# Fitting a minibinder around a surface methionine

A methionine sits near the end of a surface helix, followed by a pair of glycines that leave the backbone beside it accessible. This patch belongs to our target, a bifunctional DNA primase/polymerase family protein from Cryptosporangium.

The target sequence, possibly a single domain: MASLARAAHEYLVAGWPVLPGAYWSPQTCTYRCGRPGCDNGSPHPVDRGVPGRCGQRVPLRSIAADEVGQWWNDRGFNLIMPTGGPGATVVEGPARFVAAIEARLADDGCPLAPVLALPTGERQLFSAPIPVDDELWLATAMGGATLHGDGGWVTLPPSIVSGGRLRWERAPETIGWRLPPATAVRTALRAVLDPGRAAA

The starting minibinder, 77 residues long: FLEFLRSLAGSSPEEAEELVEEEFGPRLLAIVDRFVSGEVEWTVKNMLRVIKKEKLSRDDGEAVAKITHVLRRLQAQ

Computed backbone of the complex, before any changes:
């Protein structure tokens, strides 16, 4: 709990939106939000203003830095970041897919991206907010990856999920909390999704 | 859903059709069939057009994700 609270504060001070999410219970192999009958099955967002049902649509609004102690006082809630503006867009996919995006960003001289390693072996690359239209979203899904934008959320280290503890492969503090530009990431993403178009 | 995908990979064409219908219903099965049969090429443009015609959106993201996962698996065979 102290490490989660410390991390939450660091993310918030850096300008990342944060809210509490359901925690993983290894005893029951379920996520718990503290509400009776919680059966959502994910580290879903938790909001003090939405009593009763878990798994209902919770407003994805950041807490303030001075609220951290209230949430992480007695429970190990997961750290949730709402994706899109004003936060970050997250590109999630196989490690090779994310590595290909990173390589293209490096060729363009862009800042390094924070990269989160999921217990599944997949990776999440964090970008300055990308305006996500239906075409880009669908192209990403058809390519076997996921684009987390407005209305979405991701879980942040050092949160614990059903596969284990989340870890940064490239932690944001080691790169000064910078995010690669949205246009560069969008271009790299499109190139990885359709490498054959360049052959013309 | 993972268990569904495993069942689909091991199925005959007739069994696969039944599994898709049970998981999605006849409307979404019809969408899958159009792409699998080759009636419509599975491209971003065509998939987007079909999704919009069926009034699916990002709010129906789980359904669209399931369709894309099924099509990816079937097209890779």
């Amino acid at each position: 709990m102290a490490s989660l609270a410390r991390a939450a504060h660091e993310y918030l001070v850096a300008g990342w939106p944060v809210l509490p999410g359901a925690y993983w219970s290894p005893q029951t192999c379920t996520y718990r939000c503290g509400r009776p009958g919680c059966d959502n099955g994910s580290p879903h967002p938790v909001d003090r203003g939405v009593p009763g049902r878990c798994g209902q649509r919770v407003p994805l609004r950041s807490i303030a830095a001075d609220e951290v102690g209230q949430w992480w006082n007695d429970r190990g809630f997961n750290l949730i970041m709402p994706t899109g503006g004003p936060g970050a867009t997250v590109v999630e996919g196989p490690a090779r897919f994310v590595a290909a995006i990173e390589a293209r960003l490096a060729d363009d001289g862009c800042p390094l991206a924070p990269v989160l390693a999921l217990p599944t072996g997949e990776r999440q690359l964090f970008s300055a907010p990308i305006p996500v239209d239906d075409e880009l979203w669908l192209a990403t899904a058809m390519g076997g990856a996921t684009l987390h934008g407005d209305g979405g959320w991701v879980t942040l280290p050092p949160s614990i999920v059903s596969g284990g503890r989340l870890r940064w492969e490239r932690a944001p503090e080691t790169i000064g909390w910078r995010l690669p530009p949205a246009t560069a990431v969008r271009t790299a993403l499109r190139a990885v999704l359709d490498p054959g178009r360049a052959a013309a | 859903f993972l268990e569904f995908l495993r069942s689909l990979a091991g199925s005959s064409p007739e069994e696969a059709e039944e599994l898709v219908e049970e998981e999605f219903g006849p409307r979404l099965l019809a969408i899958v069939d159009r792409f699998v049969s080759g009636e419509v090429e599975w491209t971003v443009k065509n998939m987007l057009r079909v999704i919009k015609k069926e009034k699916l959106s990002r709010d129906d993201g789980e359904a669209v994700a399931k369709i894309t996962h099924v099509l990816r698996r079937l097209q890779a065979q």

Every structure and binding effect here comes from computation, with none measured in an experiment.

The methionine is target M142, initially surrounded by binder residues W42, V44, M47, T68 and R72. Nearby, the binder's fourth helix covers target L138, and its fifth reaches target W137.

## The methionine and its surroundings

Problem: Round 1 tries H69Y on the binder's fifth helix, where histidine has no steady target contact. What does tyrosine change?

Solution: The modelled interaction gets much stronger, and H69Y is kept. Y69 lies against target M142, G143 and G144, probably because a flat ring suits exposed backbone. The binder also shifts, bringing its E62 onto target W137 and its A65 onto target A141 and M142, while its V64 and T68 lose contact.

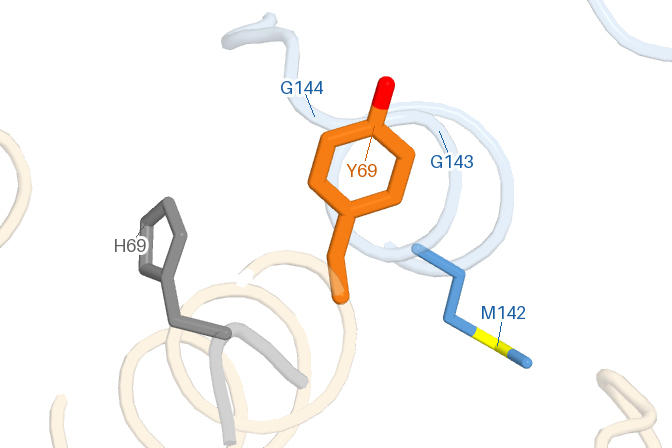
H69Y beside target M142, G143 and G144, with the old side chain gray, the new one orange and target residues blue. Only one of the repeated predictions is pictured each time, with dashes for its possible hydrogen bonds; the text follows the consensus of the predictions, so the two can differ.

Problem: Binder V44 touches target E135, A139 and M142, I51 touches target L138, and Y69 covers the methionine-glycine patch. How does V44Y/I51V/Y69S fare in round 2?

Solution: It is far inferior by the score. Y44 hydrogen-bonds to target E135 and V51 retains its contact, but S69 only grazes the patch. Losing that ring may contribute.

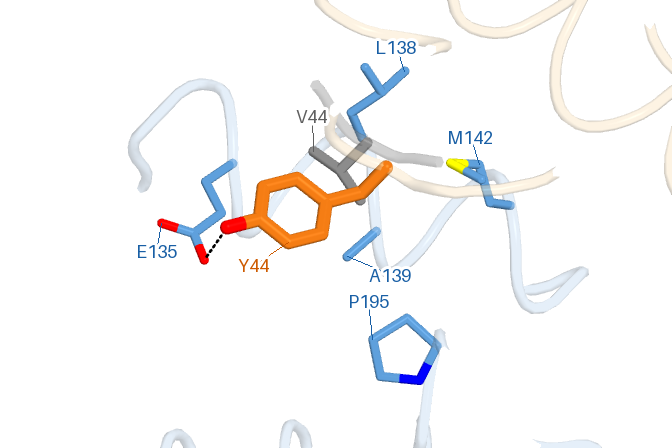
V44Y near target E135, L138, A139 and M142.

Problem: Round 3 reverses a fourth-helix charge with K53E. The lysine has no stable target contact, so does its charge matter?

Solution: Predicted binding is essentially unchanged, and K53 stays. Glutamate finds no partner either, which likely explains the tie.

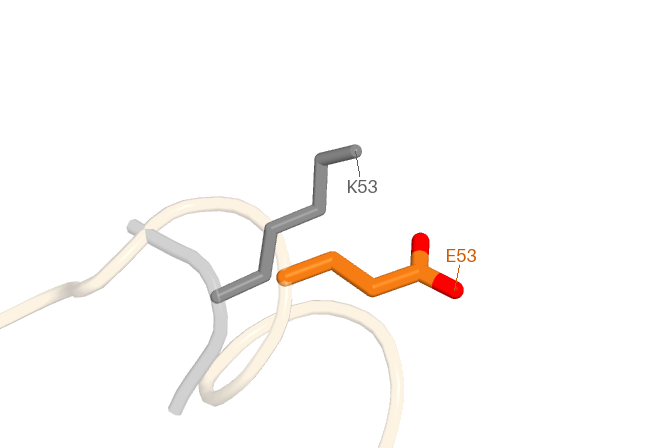
K53E, with no target residue close enough to show.

Problem: Round 4 combines R6Q/A65L/Y69F. First-helix R6 brushes target T120 and E122, A65 meets target A141 and M142, and Y69 covers the patch. What follows?

Solution: The variant heavily underperforms in silico and cannot be placed reliably on the target. Leucine may crowd alanine's space, but there are no dependable contacts to check.

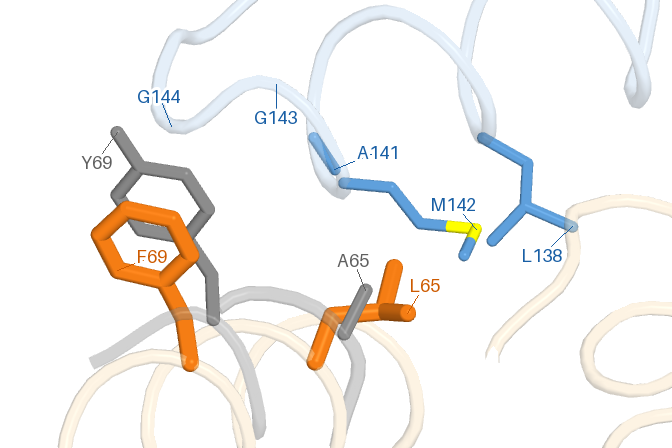
A65L and Y69F near target L138, A141, M142, G143 and G144.

Problem: Binder R6 skims target T120 and E122, E62 rests on target W137, and Y69 spans the patch. What does R6K/E62Q/Y69A do in round 5?

Solution: It is predicted to bind far worse. Q62 still meets the tryptophan, but A69 scarcely reaches the methionine, again suggesting a cost to uncovering the patch.

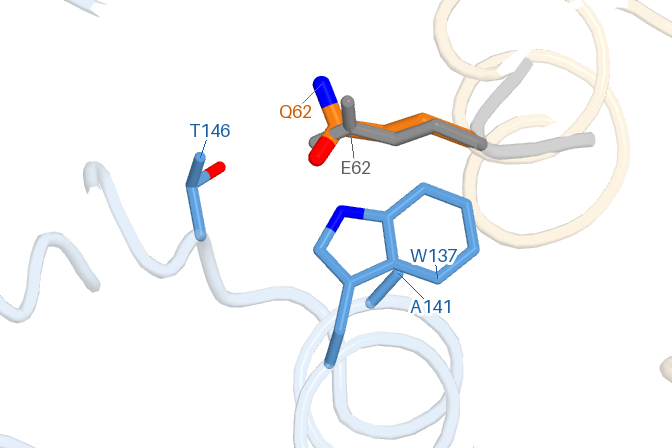
E62Q near target W137, A141 and T146.

## Along the target helix

Problem: Round 6 introduces L48R/R58K/E62D. Binder L48 leans on target L138, while R58 and E62 meet target W137. How does the interface respond?

Solution: The modelled interaction gets much weaker, with no trustworthy binding arrangement. Placing a charge against leucine or shortening the glutamate could be responsible.

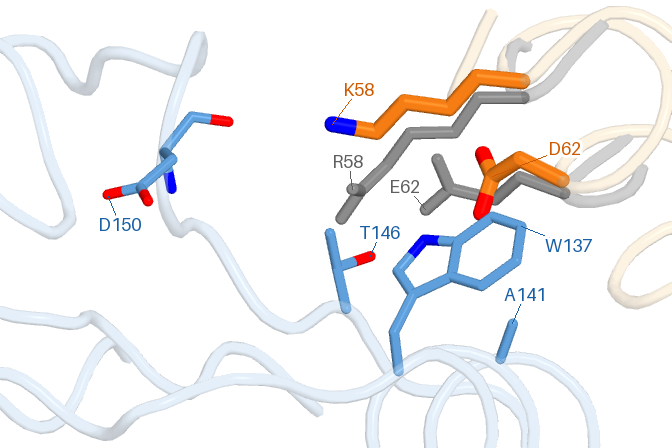
E62D and R58K, overlaid on the earlier pose, near target W137, A141 and T146.

Problem: Binder loop residue W42 touches target M142, as does Y69, which also covers the glycines. What happens when round 7 exchanges both rings through W42F/Y69H?

Solution: The variant is about level by the score and is not adopted. F42 keeps the methionine contact, while H69 now covers the patch and hydrogen-bonds to the target's M142 backbone. Histidine can apparently serve here, though the contacts do not explain why it behaves differently in the starting design.

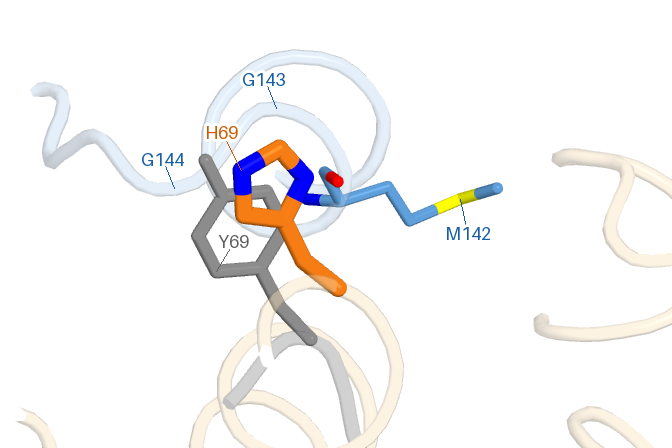
Y69H beside target M142, G143 and G144.

Problem: Round 8 swaps residues with V44Y/Y69V. Binder V44 meets target E135, A139 and M142, and Y69 lies on the patch. Does the ring's location matter?

Solution: The swap underperforms badly in silico. Y44 contacts target E135 and L138 but leaves M142, and V69 misses target G143. Thinner coverage around the methionine is a plausible cause.

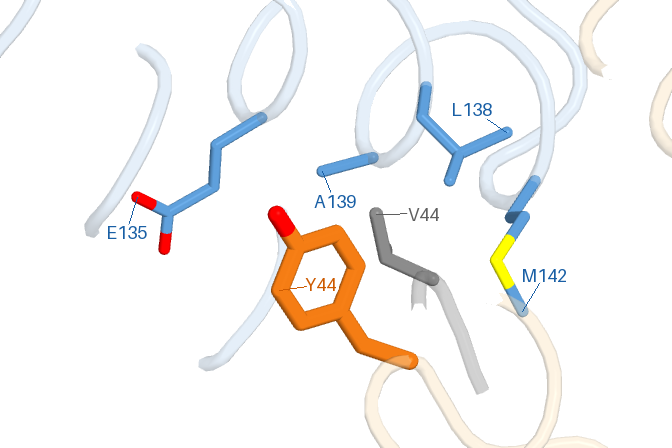
V44Y alongside target E135, L138, A139 and M142.

Problem: Binder L48 contacts target L138, and E62 contacts target W137. What comes of L48S/E62N in round 9?

Solution: This pair is predicted to bind worse. N62 still reaches the tryptophan, but S48 hardly meets the leucine, probably giving up useful hydrophobic contact.

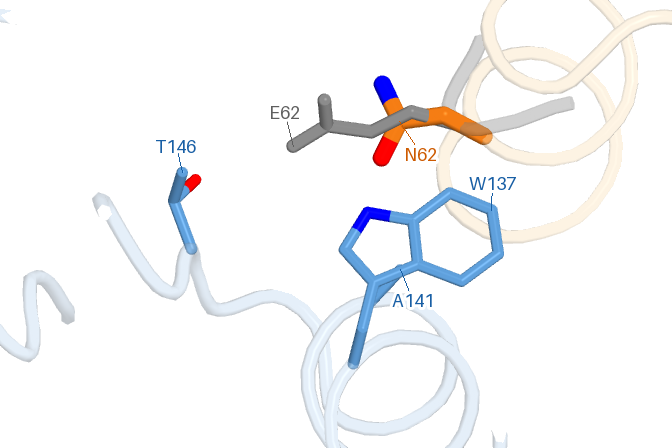
E62N near target W137, A141 and T146.

Problem: Round 10 tests R6F/M47E/L48I. Binder R6 grazes target T120 and E122, M47 bridges target L138 and M142, and L48 adjoins that same leucine. What is the effect?

Solution: The result is far inferior by the score, and its placement is uncertain. Burying glutamate between hydrophobic side chains would be costly, although that mutation is not tested alone.

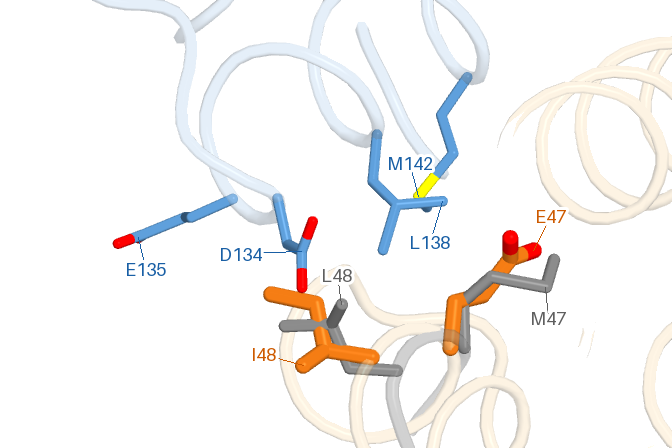
M47E and L48I near target D134, E135, L138 and M142.

Problem: With binder M47 on target L138 and M142, L48 on the same leucine, and Y69 on the patch, how does round 11's M47I/L48F/Y69W perform?

Solution: The modelled interaction weakens sharply. I47 retains its partners and F48 adds target D134 and E135, but W69 touches only the glycines. The larger rings may fit less well despite their reach.

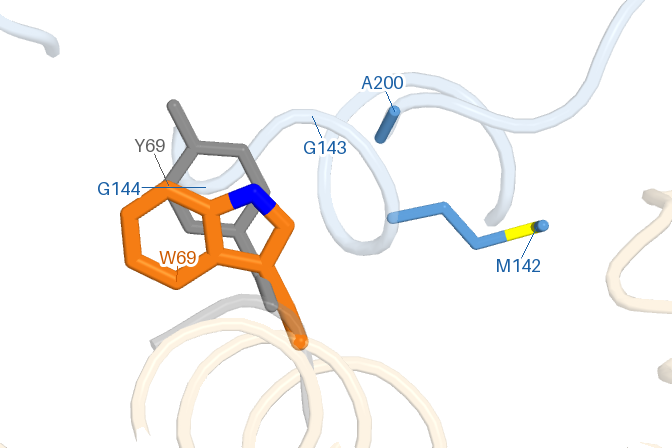
Y69W beside target M142, G143 and G144.

## The tryptophan and nearby strands

Problem: Round 12 reverses charges with R6E/K66E. Binder R6 brushes target T120 and E122, while K66 contacts target A141 and hydrogen-bonds to T146. How do acids fare?

Solution: Predicted binding is far worse, even though E66 keeps a hydrogen bond to target T146. Repulsion from acidic target residues such as E122 is one possibility.

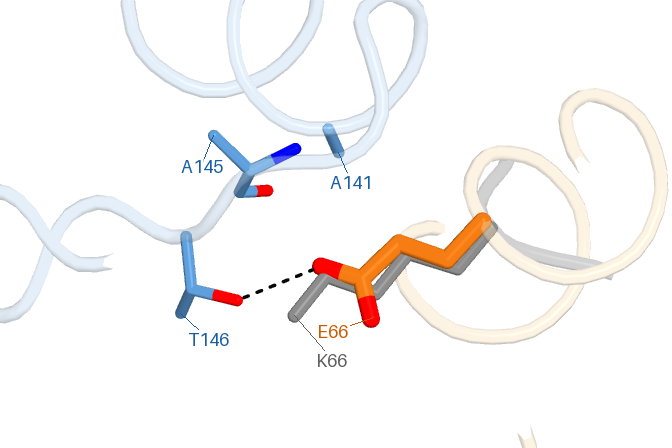
K66E near target A141, A145 and T146.

Problem: Binder I51 meets target L138, R58 meets target W137, and A65 meets target A141 and M142. What does I51N/R58D/A65R bring in round 13?

Solution: It underperforms by a wide margin in silico, and no reliable pose emerges. Polar groups against hydrophobic surfaces and arginine's bulk could both contribute.

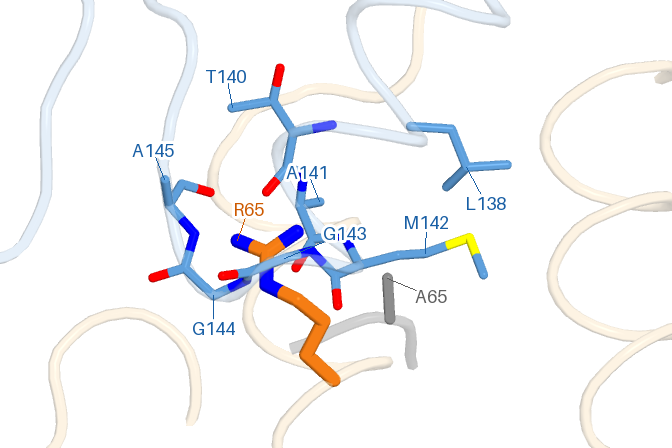
A65R, overlaid on the earlier pose, near target L138, A141 and M142.

Problem: Round 14 makes only E62D, shortening a side chain that rests on target W137. Is the same charge enough?

Solution: The modelled interaction gets much weaker. D62 loses the tryptophan and the binder shifts, regaining V64 and T68 contacts while A65 and K66 leave target A141. Reach may matter, but the similarly short N62 keeps contact in round 9, so the charge's placement may count too.

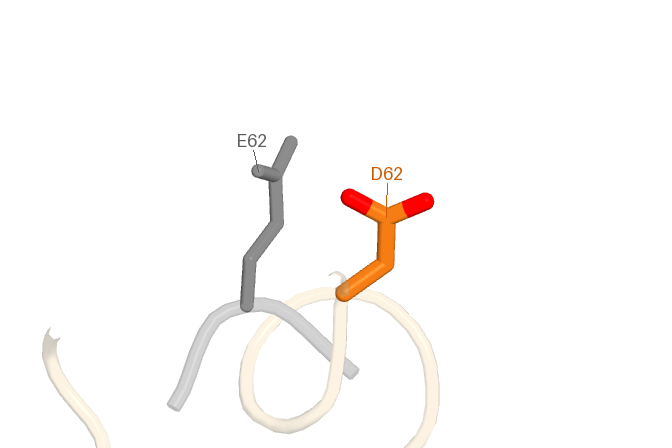
E62D, with the old binder overlaid on the new pose and no target residue close enough to show.

Problem: First-helix L2 only skims target E92. What does L2V change in round 15?

Solution: Very little by the score, so L2 stays. V2 merely brushes target E122, suggesting a peripheral position.

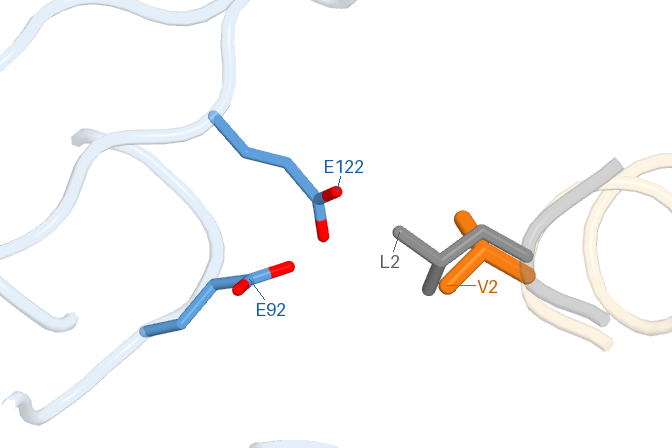
L2V near target E92 and E122.

Problem: Round 16 pairs R58K/G61A. Binder R58 lies against target W137, while G61 grazes target W137 and L138. How do these substitutions fare?

Solution: The pair outperforms the best design so far in silico and is carried forward. K58 keeps the tryptophan contact, A61 has no steady partner, and binder L48 gains target E135. Lysine may suit the ring, or alanine may stabilize the helix; their effects cannot be separated.

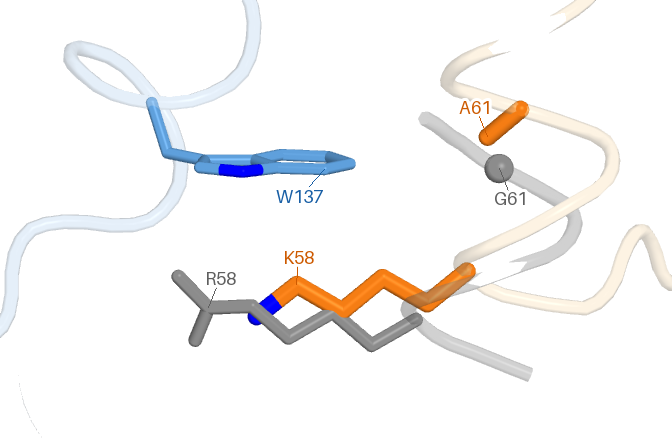
R58K and G61A beside target W137.

## The binder loop facing the methionine

Problem: Round 17 applies F1M/L29A/W42Y. Binder F1 and L29 lack steady target contacts, while W42 rests on target M142. What results?

Solution: The variant is predicted to bind better, and all three mutations are kept. Y42 retains the methionine contact and adds a hydrogen bond to its backbone, while binder L48 loses target E135. That bond is a plausible reason, though the other mutations may contribute.

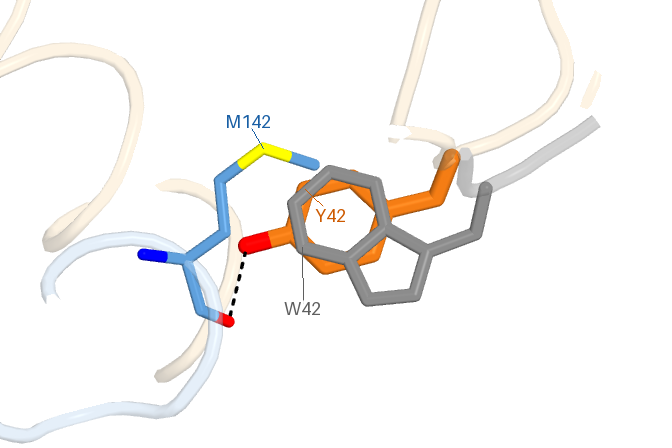
W42Y beside target M142.

Problem: Binder Y42 both touches target M142 and bonds to its backbone. How does Y42H compare in round 18?

Solution: It roughly ties in silico, so Y42 stays. H42 keeps the contact without the hydrogen bond, which cautions against crediting that bond alone for the previous gain.

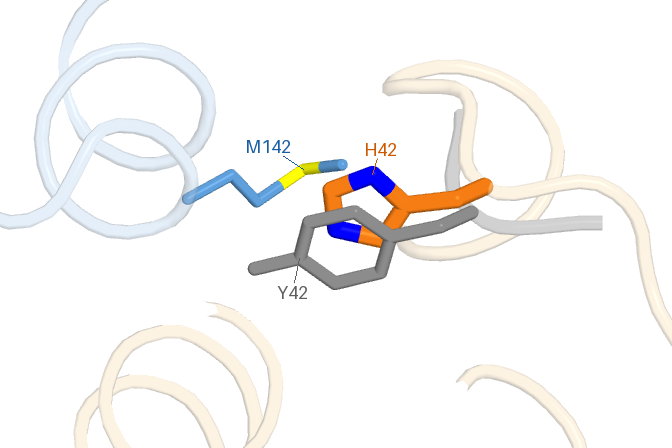
Y42H beside target M142.

## The whole interface

The best design overall comes from round 17. It carries F1M/L29A/W42Y/R58K/G61A/H69Y, has a confidently modelled interface, and is predicted to bind far better than the start.

Its sequence: MLEFLRSLAGSSPEEAEELVEEEFGPRLAAIVDRFVSGEVEYTVKNMLRVIKKEKLSKDDAEAVAKITYVLRRLQAQ

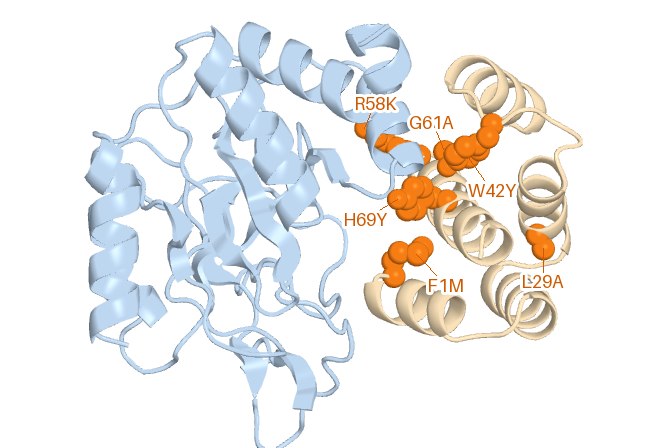
The final complex, with the target pale blue, the binder pale orange and mutated side chains as orange spheres.

The predictions favor a binder that encloses target M142 and covers the neighboring glycines. Binder position 69 prefers tyrosine, with histidine comparable alongside F42. Position 42 accepts several aromatic rings. Hydrophobic V44, M47, L48 and I51 cover the target's L138 and M142 face, and small A65 sits against target A141 and M142.

Around target W137, the favored binder has glutamate at 62 and lysine at 58, accompanied by alanine at 61. Its K66 supplies a hydrogen bond to target T146.

The clearest thing to avoid is aspartate at 62. Evidence from combined mutations also argues against small residues or tryptophan at 69, tyrosine at 44, bulk at 65, polar or charged residues facing target L138, and acids at 6 and 66 together.